Side-chain changes in a minibinder against a bacterial thioesterase

The target is a bacterial thioesterase: MKNERKLVHVERIAIRWGDMDAMGHVNNTVYFRYMEQARISWFDTLVPQDEAWKSTGLVIANASCNFKKPINYPGTVEVRVLAGPPGGSSVATYYELLIDEELCADGAATVVFIDVERQKPVRIPERIRSLLQ

The starting design is a 92-residue minibinder: GDEPLYRAFAMYFYPGPDFTRADADRVGAEVARAIRAEFRLVDRIRVEYDPDPRRLLELRFRALVLPPTADERFFADLQRAFDRLVEEALAQ

The predicted pose of the binder on its target:
Amino acid sequence: MKNERKLVHVERIAIRWGDMDAMGHVNNTVYFRYMEQARISWFDTLVPQDEAWKSTGLVIANASCNFKKPINYPGTVEVRVLAGPPGGSSVATYYELLIDEELCADGAATVVFIDVERQKPVRIPERIRSLLQ
Amino acid sequence: GDEPLYRAFAMYFYPGPDFTRADADRVGAEVARAIRAEFRLVDRIRVEYDPDPRRLLELRFRALVLPPTADERFFADLQRAFDRLVEEALAQ
Repeated sequence: MKNERKLVHVERIAIRWGDMDAMGHVNNTVYFRYMEQARISWFDTLVPQDEAWKSTGLVIANASCNFKKPINYPGTVEVRVLAGPPGGSSVATYYELLIDEELCADGAATVVFIDVERQKPVRIPERIRSLLQ
Repeated sequence: GDEPLYRAFAMYFYPGPDFTRADADRVGAEVARAIRAEFRLVDRIRVEYDPDPRRLLELRFRALVLPPTADERFFADLQRAFDRLVEEALAQ
């Protein structure tokens, strides 16, 4: 049985005119940037902007996005961030991108916690692990 | 479920501070060539070197895959090939 995904954050991001490509739609690479912003904003709410980020960073090992409907300027994209159960150093994250409550894209990224100086995986900090369980 | 218009995958390698731009160009080109040879359904492959210090130095490989063949198994296969090919390129 698949473990449940938990909604952990909602971010509302204003679409910029410059996000569009020549076809008049938000460029597909920008969707990853919306997901990234929501992910970073979520982690900022979990970890104060001081000691925790000096030695421990977060990177992603991979990301994917399924483009279902175009997103256009003007508008606001609502990004819903969901998290799966934590692994040792990693956690699966999932994203839903909505315009006016309509699902336009969904995505995923594997988040890995790292030692910034060594650039190697580390165990998810216990405070964060507890919030993911 | 619903069929997407497109599916994109991004795969990341974080080589550490000794990795040069020349290393990134070499590894990126070799991996991109090999992936295209192994995966005929990958429509566009881009390799980027992103020196964002807050995210560490990274080599980003991005592939755009068009329906109807973009599924989770294809992505898993692509990830495994990427990991293997990067290791092979580093061993040279």

The site combines a strand edge and its adjoining loops, running from target V59 to K68, with a helical surface bearing target T29, F32, R33 and E36. The binder's first strand pairs with that edge through backbone hydrogen bonds to target A61, A63, C65 and F67. All structures here are predicted, and each binding outcome comes from scoring their interfaces, not from measurement. Each trial mutates the running best binder and is compared with it.

1. G16Y replaces a loop glycine that has no stable target contact, and Q79N shortens a second-helix side chain that hydrogen-bonds to target N62. Predicted affinity decreases sharply, and the starting design stays. The variant cannot be placed reliably on the target, so contacts offer no explanation. The loop may need glycine's flexibility, but the two mutations are not separated here.

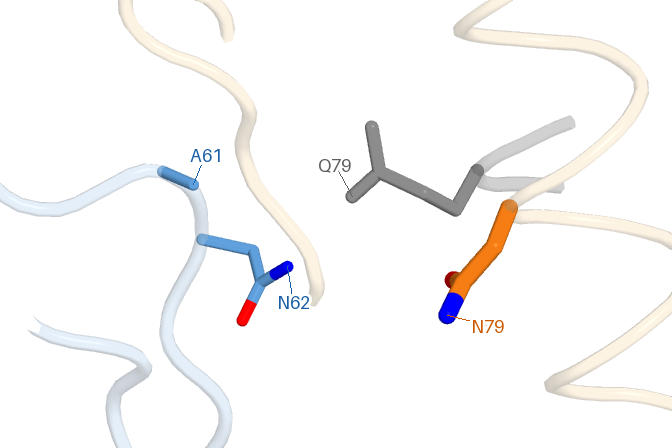
Q79N near target A61 and N62, with the variant laid onto the earlier design's pose, the old side chain gray, the new one orange and target residues blue. These views use one predicted model apiece and draw its polar contacts as dashes; the text goes by what most predictions agree on, which may be fewer bonds.

2. R62Y changes a third-strand arginine that makes no consistent contact with the target. The calculation favors the variant, which becomes the running best. The tyrosine rests against target T29 and F32, binder A10 also meets F32, and binder E48 forms a salt bridge with target R33, although binder Y12 loses its hold on target A61. An aromatic ring probably covers this partly nonpolar patch better than a flexible, charged chain.

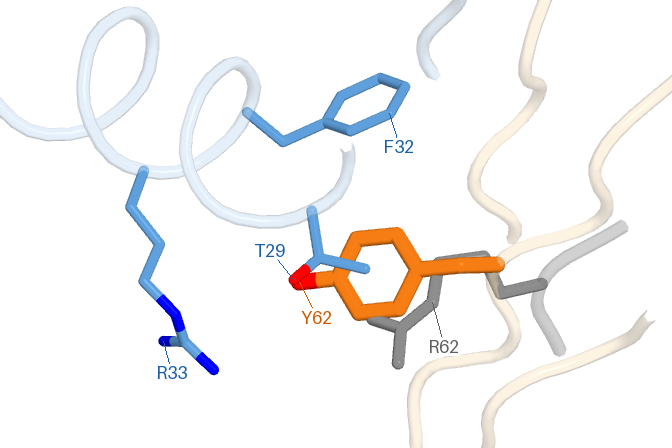
R62Y beside target T29, F32 and R33.

3. R46E reverses a second-strand charge at the fringe of target N27 and T29, while L56P replaces a loop leucine lying against target I114. The result is a better predicted binder, and both mutations are carried forward. The proline contacts target Q119, and the glutamate remains as peripheral as the arginine was. Proline may stiffen the loop, and a negative charge may suit the helix that bears target R33.

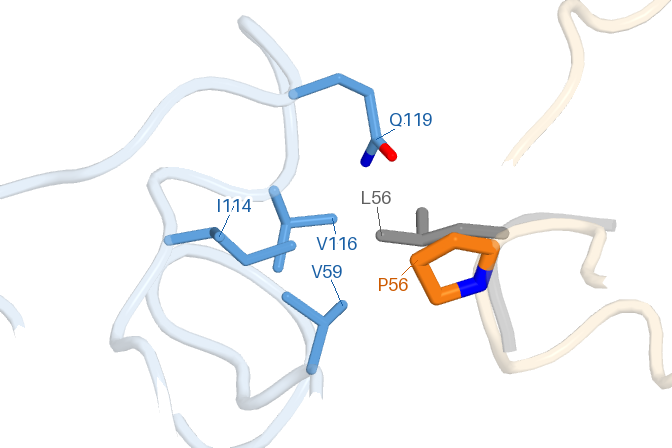
L56P among target V59, I114, V116 and Q119.

4. E46R restores the arginine alone, replacing a glutamate that only grazes target N27 and T29. The variant is inferior by the score and is set aside. Arginine now lies against target T29, and binder R7 regains packing with target N66, so added contact need not help. Glutamate is preferred in this background, perhaps for electrostatic reasons, and probably contributed to the previous gain.

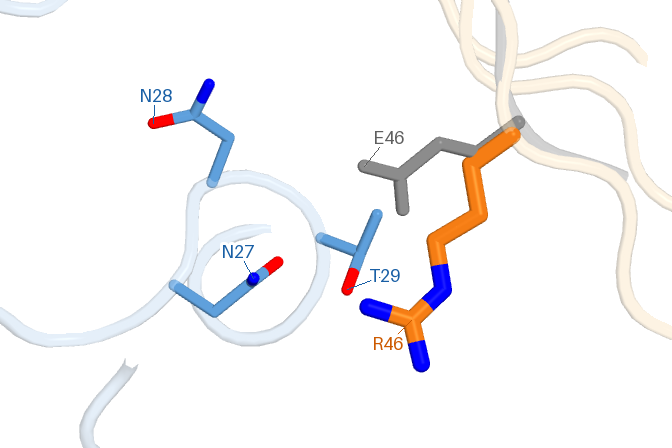
E46R near target N27, N28 and T29.

5. Y6I and A8E alter the first strand, where the tyrosine leans on target F67 and the alanine sits against target F32 and F67. R54H changes a loop residue that skims target W53. Predicted affinity decreases, and none is kept. Both strand positions retain their backbone hydrogen bonds, but isoleucine loses the packing with target F67, binder L5 loses its bond to that residue, and histidine has no lasting contact. Placing a carboxylate against two phenylalanines is a likely cost, though it is not tested alone.

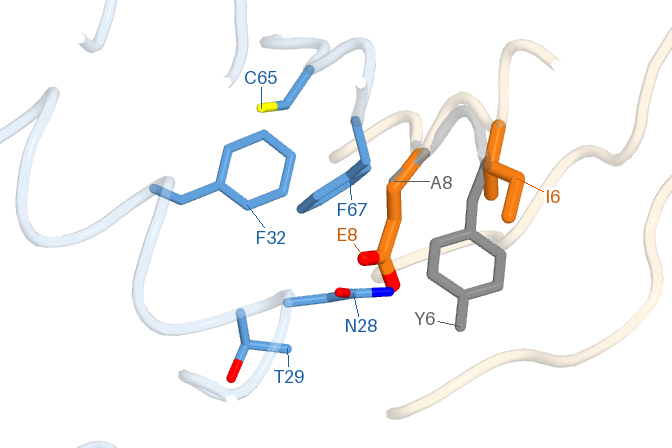
A8E and Y6I with target N28, T29, F32, C65 and F67.

6. A10L enlarges a first-strand alanine that touches target F32 and bonds to the backbone of target A63. R60W replaces a third-strand arginine that pairs with target E36 while lying near target R33. The calculation strongly disfavors the pair, and the running best stands. Leucine keeps the backbone bond and contacts target F32 and A63, while tryptophan lies against target R33 with no salt bridge to E36. The lost charge pair, crowding beside the paired strands, or both could be responsible.

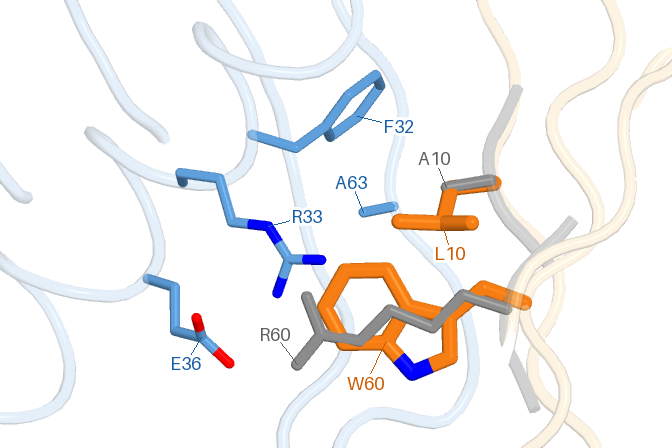
A10L and R60W with target F32, R33, E36 and A63.

7. D2L changes a loop aspartate at the edge of target K68, and E48R reverses the second-strand charge that pairs with target R33. This is a poorer predicted binder and is dropped. Leucine finds no stable partner, and the new arginine only brushes target T29. Trading a salt bridge for a positive charge plausibly hurts, although the aspartate's removal or the lost contact between binder A10 and target F32 may also matter.

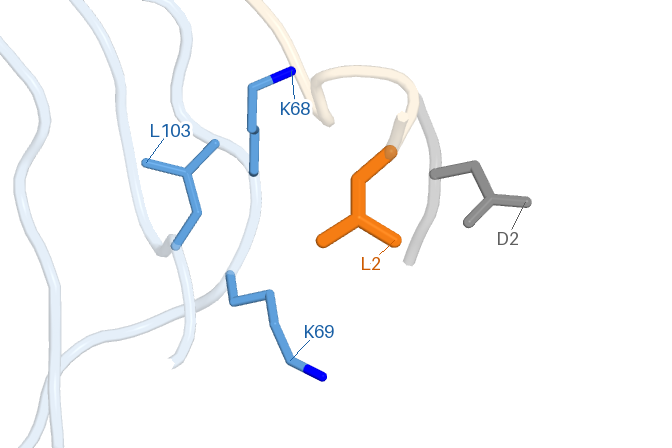
D2L near target K68, K69 and L103.

8. M11F puts a ring in place of a first-strand methionine that scarcely reaches target A61. Predicted affinity is essentially unchanged, so the running best keeps methionine. The phenylalanine settles against target N62, but a ring on this polar side chain probably buries little useful surface.

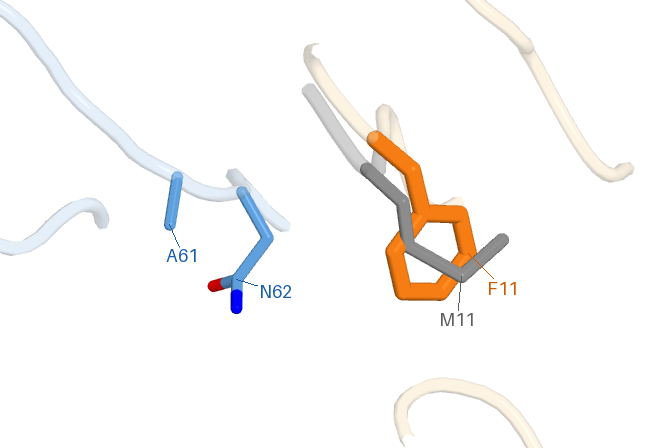
M11F beside target A61 and N62.

9. Y62S removes the third-strand ring that covers target T29 and F32. The mutation is predicted to diminish binding, and tyrosine stays. Serine still touches target F32 but no longer T29, and binder Q79 loses its hydrogen bond to target N62. Together with trial 2, this suggests that the patch rewards a broad ring spanning both target residues.

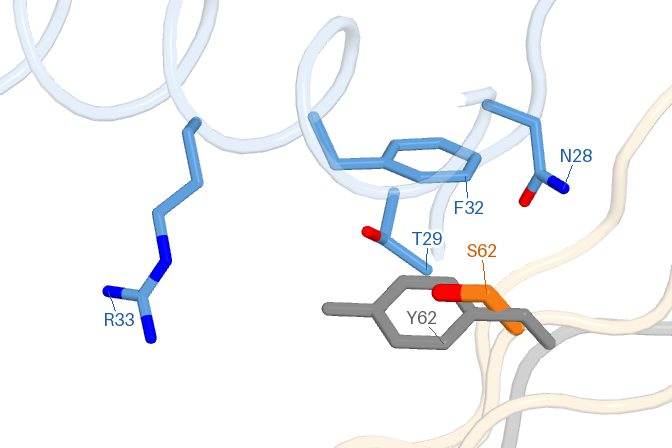
Y62S with target N28, T29, F32 and R33.

10. Y12I replaces a first-strand tyrosine resting on target I60 and N62. It comes with E46T, at the margin of target N27 and T29, and R54W, at the margin of target W53. The score is about level, and the variant is not adopted. Isoleucine keeps target I60 and makes a backbone bond to target A61, threonine meets target T29, and tryptophan has no steady partner. Small gains and losses may cancel.

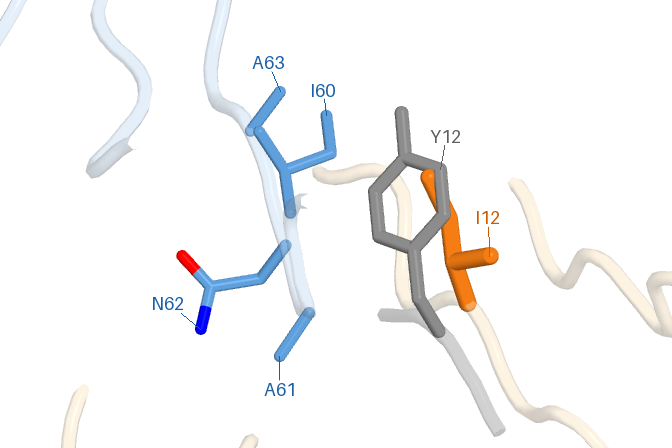
Y12I with target I60, A61, N62 and A63.

11. L5T changes a first-strand leucine that bonds to the backbone of target F67 and lies along target K68. The calculation shows no clear preference, and leucine is retained. Threonine makes only glancing contact with either residue, which suggests that this end of the strand pairing can loosen at little cost.

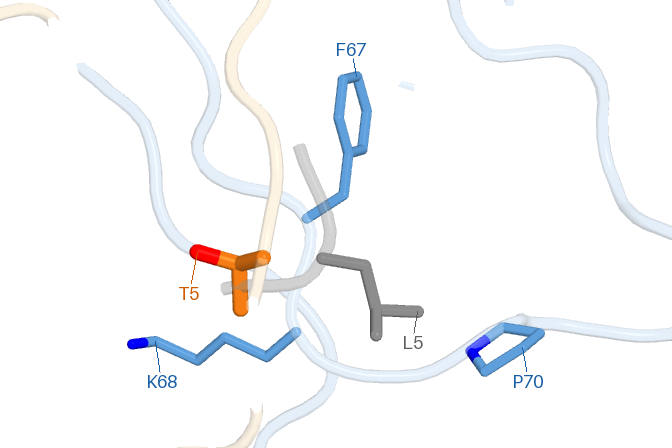
L5T near target F67, K68 and P70.

12. L5M replaces the same leucine beside target F67 and K68, while E58N neutralizes a loop glutamate close to the like-charged target E36. Predicted affinity holds about steady, and neither is kept. Methionine preserves the packing with target K68 but not the backbone bond, and asparagine makes no regular contact. Any relief of repulsion may be offset by losses such as binder Y14 leaving target V59 and I60.

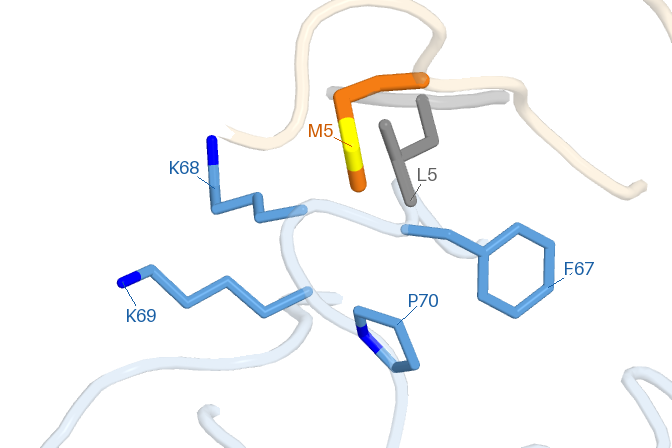
L5M near target F67, K68, K69 and P70.

13. P4W replaces a loop proline against target N66, E46D shortens the glutamate bordering target N27 and T29, and Y62M replaces the ring over target T29 and F32. The variant is a far poorer predicted binder and is discarded. Yet tryptophan spreads over target N66, F67, K68 and D106, methionine reaches target N28, T29 and F32, and aspartate still grazes T29. Meanwhile, the salt bridge from binder R60 to target E36 and the hydrogen bond from binder Q79 to target N62 disappear. Losing these and the tyrosine ring may outweigh the wider contact, but no single mutation can be blamed.

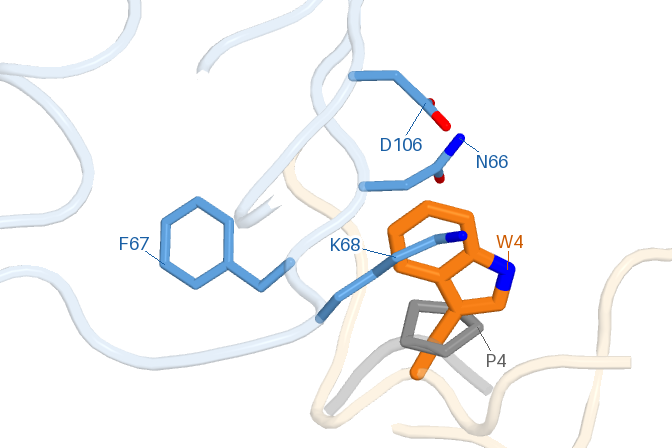
P4W with target N66, F67, K68 and D106.

14. M11F and E46R return, at positions lightly touching target A61 and target N27 and T29, respectively. They are joined by V65D, at a loop valine with no persistent target contact. Predicted affinity increases, and all three enter the running best. Each new side chain stays peripheral, the aspartate just reaching target N28, but binder L64 now meets target T29 and binder F75 meets target S64. Since M11F alone was neutral and E46R alone unfavorable, V65D or its combination with them is the likely cause, perhaps through a repositioned loop.

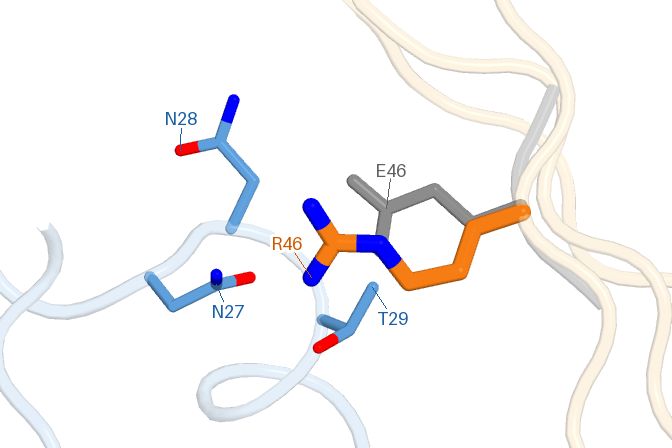
E46R with target N27, N28 and T29.

15. E48D shortens the glutamate paired with target R33, and Q79N shortens the glutamine that touches and hydrogen-bonds to target N62. The variant is comparable by the score and is not carried forward. Aspartate loses the salt bridge, while asparagine keeps the hydrogen bond. That bridge thus seems dispensable here, hinting that its loss alone does not explain trial 7. The tolerance of asparagine likewise casts suspicion on G16Y in trial 1, though the backgrounds differ.

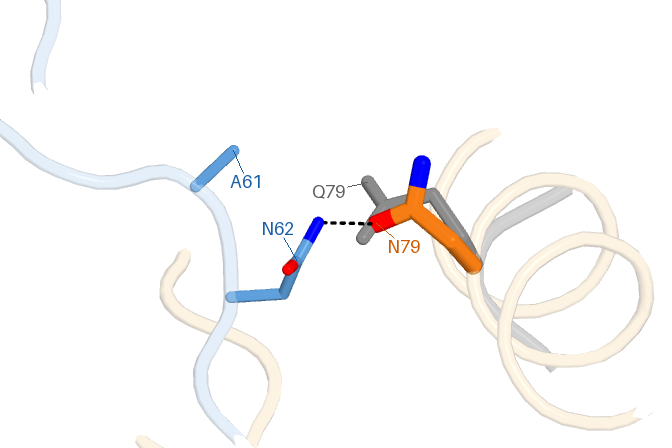
Q79N beside target A61 and N62.

16. Y6R replaces the first-strand ring lying against target F67, and R46E again reverses the charge near target N27 and T29. Predicted binding is much the same, leaving the running best in place. Arginine keeps the backbone bond to target F67 without the packing, glutamate stays marginal, and binder F11 and F75 gain contact with target N62. The backbone may matter more than the ring at binder position 6, or glutamate may compensate for a loss there.

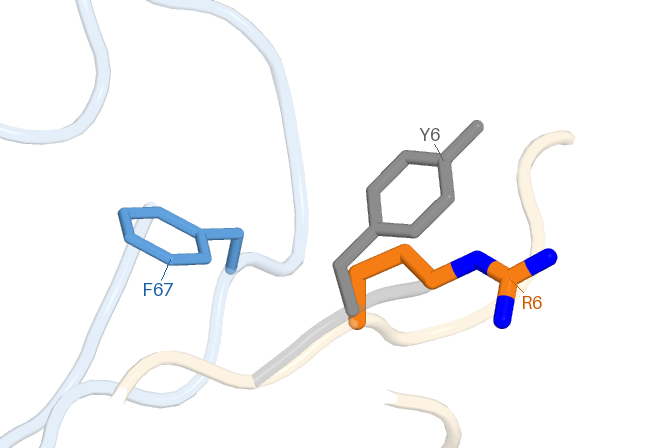
Y6R beside target F67.

17. R7Y replaces a first-strand arginine hydrogen-bonded to target N66. Y12V shrinks the residue that covers target I60, A61 and N62 and bonds to the A61 backbone, and D50M changes a loop aspartate with no settled contact. Predicted affinity decreases greatly, and the variant is rejected. The new tyrosine touches target N66 without a hydrogen bond, valine retains only target I60, and methionine skims target R33. Weakening two separated parts of the strand together probably explains the drop, although their shares are unknown.

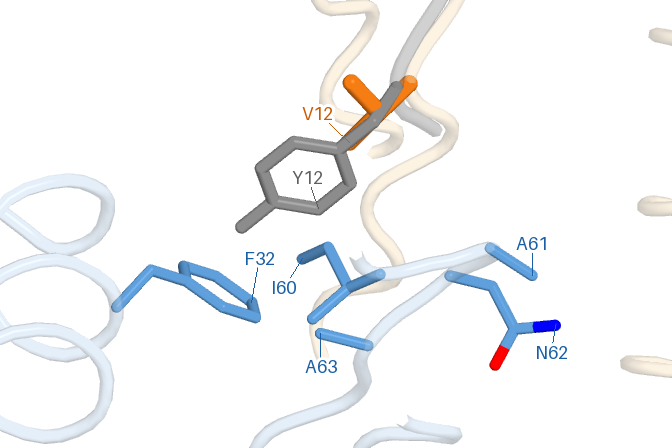
Y12V with target F32, I60, A61, N62 and A63.

The overall best is the design from trial 14, a far better predicted binder than the start, with a confidently modelled interface. It carries M11F, L56P, R62Y and V65D, with position 46 back at arginine.

Its sequence is: GDEPLYRAFAFYFYPGPDFTRADADRVGAEVARAIRAEFRLVDRIRVEYDPDPRRPLELRFYALDLPPTADERFFADLQRAFDRLVEEALAQ

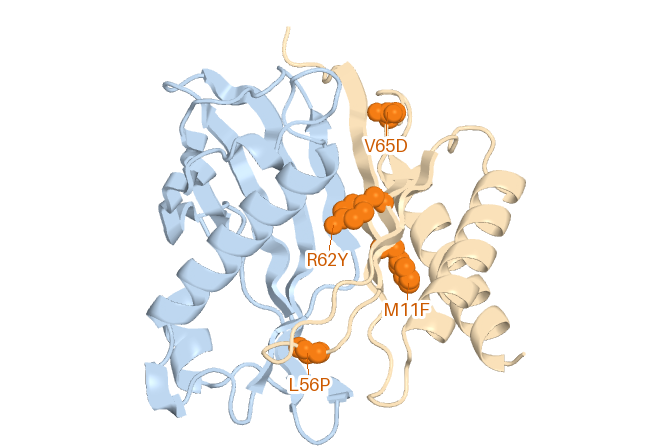
The whole final complex, with the target pale blue, the binder pale orange and the side chains that differ from the start as orange spheres.

The predictions favor a binder whose first strand pairs with the target's edge from A61 to F67, using the backbone at binder positions 5, 6, 8, 10 and 12. Positions 5 and 6 tolerate some variety. Alanine suits binder positions 8 and 10, which face target F32, and variants that included a charge or more bulk there fared worse. Binder R7 and Q79 supply hydrogen bonds to target N66 and N62, while binder Y12 and Y14 cover the region around target I60. Isoleucine at position 12 was tolerated in one combination.

On the helical surface, the clearest preference is for tyrosine at binder position 62, over target T29 and F32, where it outperforms both arginine and serine. Beside it, the favored design pairs binder R55 and R60 with target E36, and binder E48 with target R33. The value of the charge at binder position 46 is best judged together with the residues around it. The predictions caution against combinations that put a positive charge at binder position 48, remove binder R60 or G16, or weaken several strand contacts at once. They give little support to adding bulk simply to touch more of the target.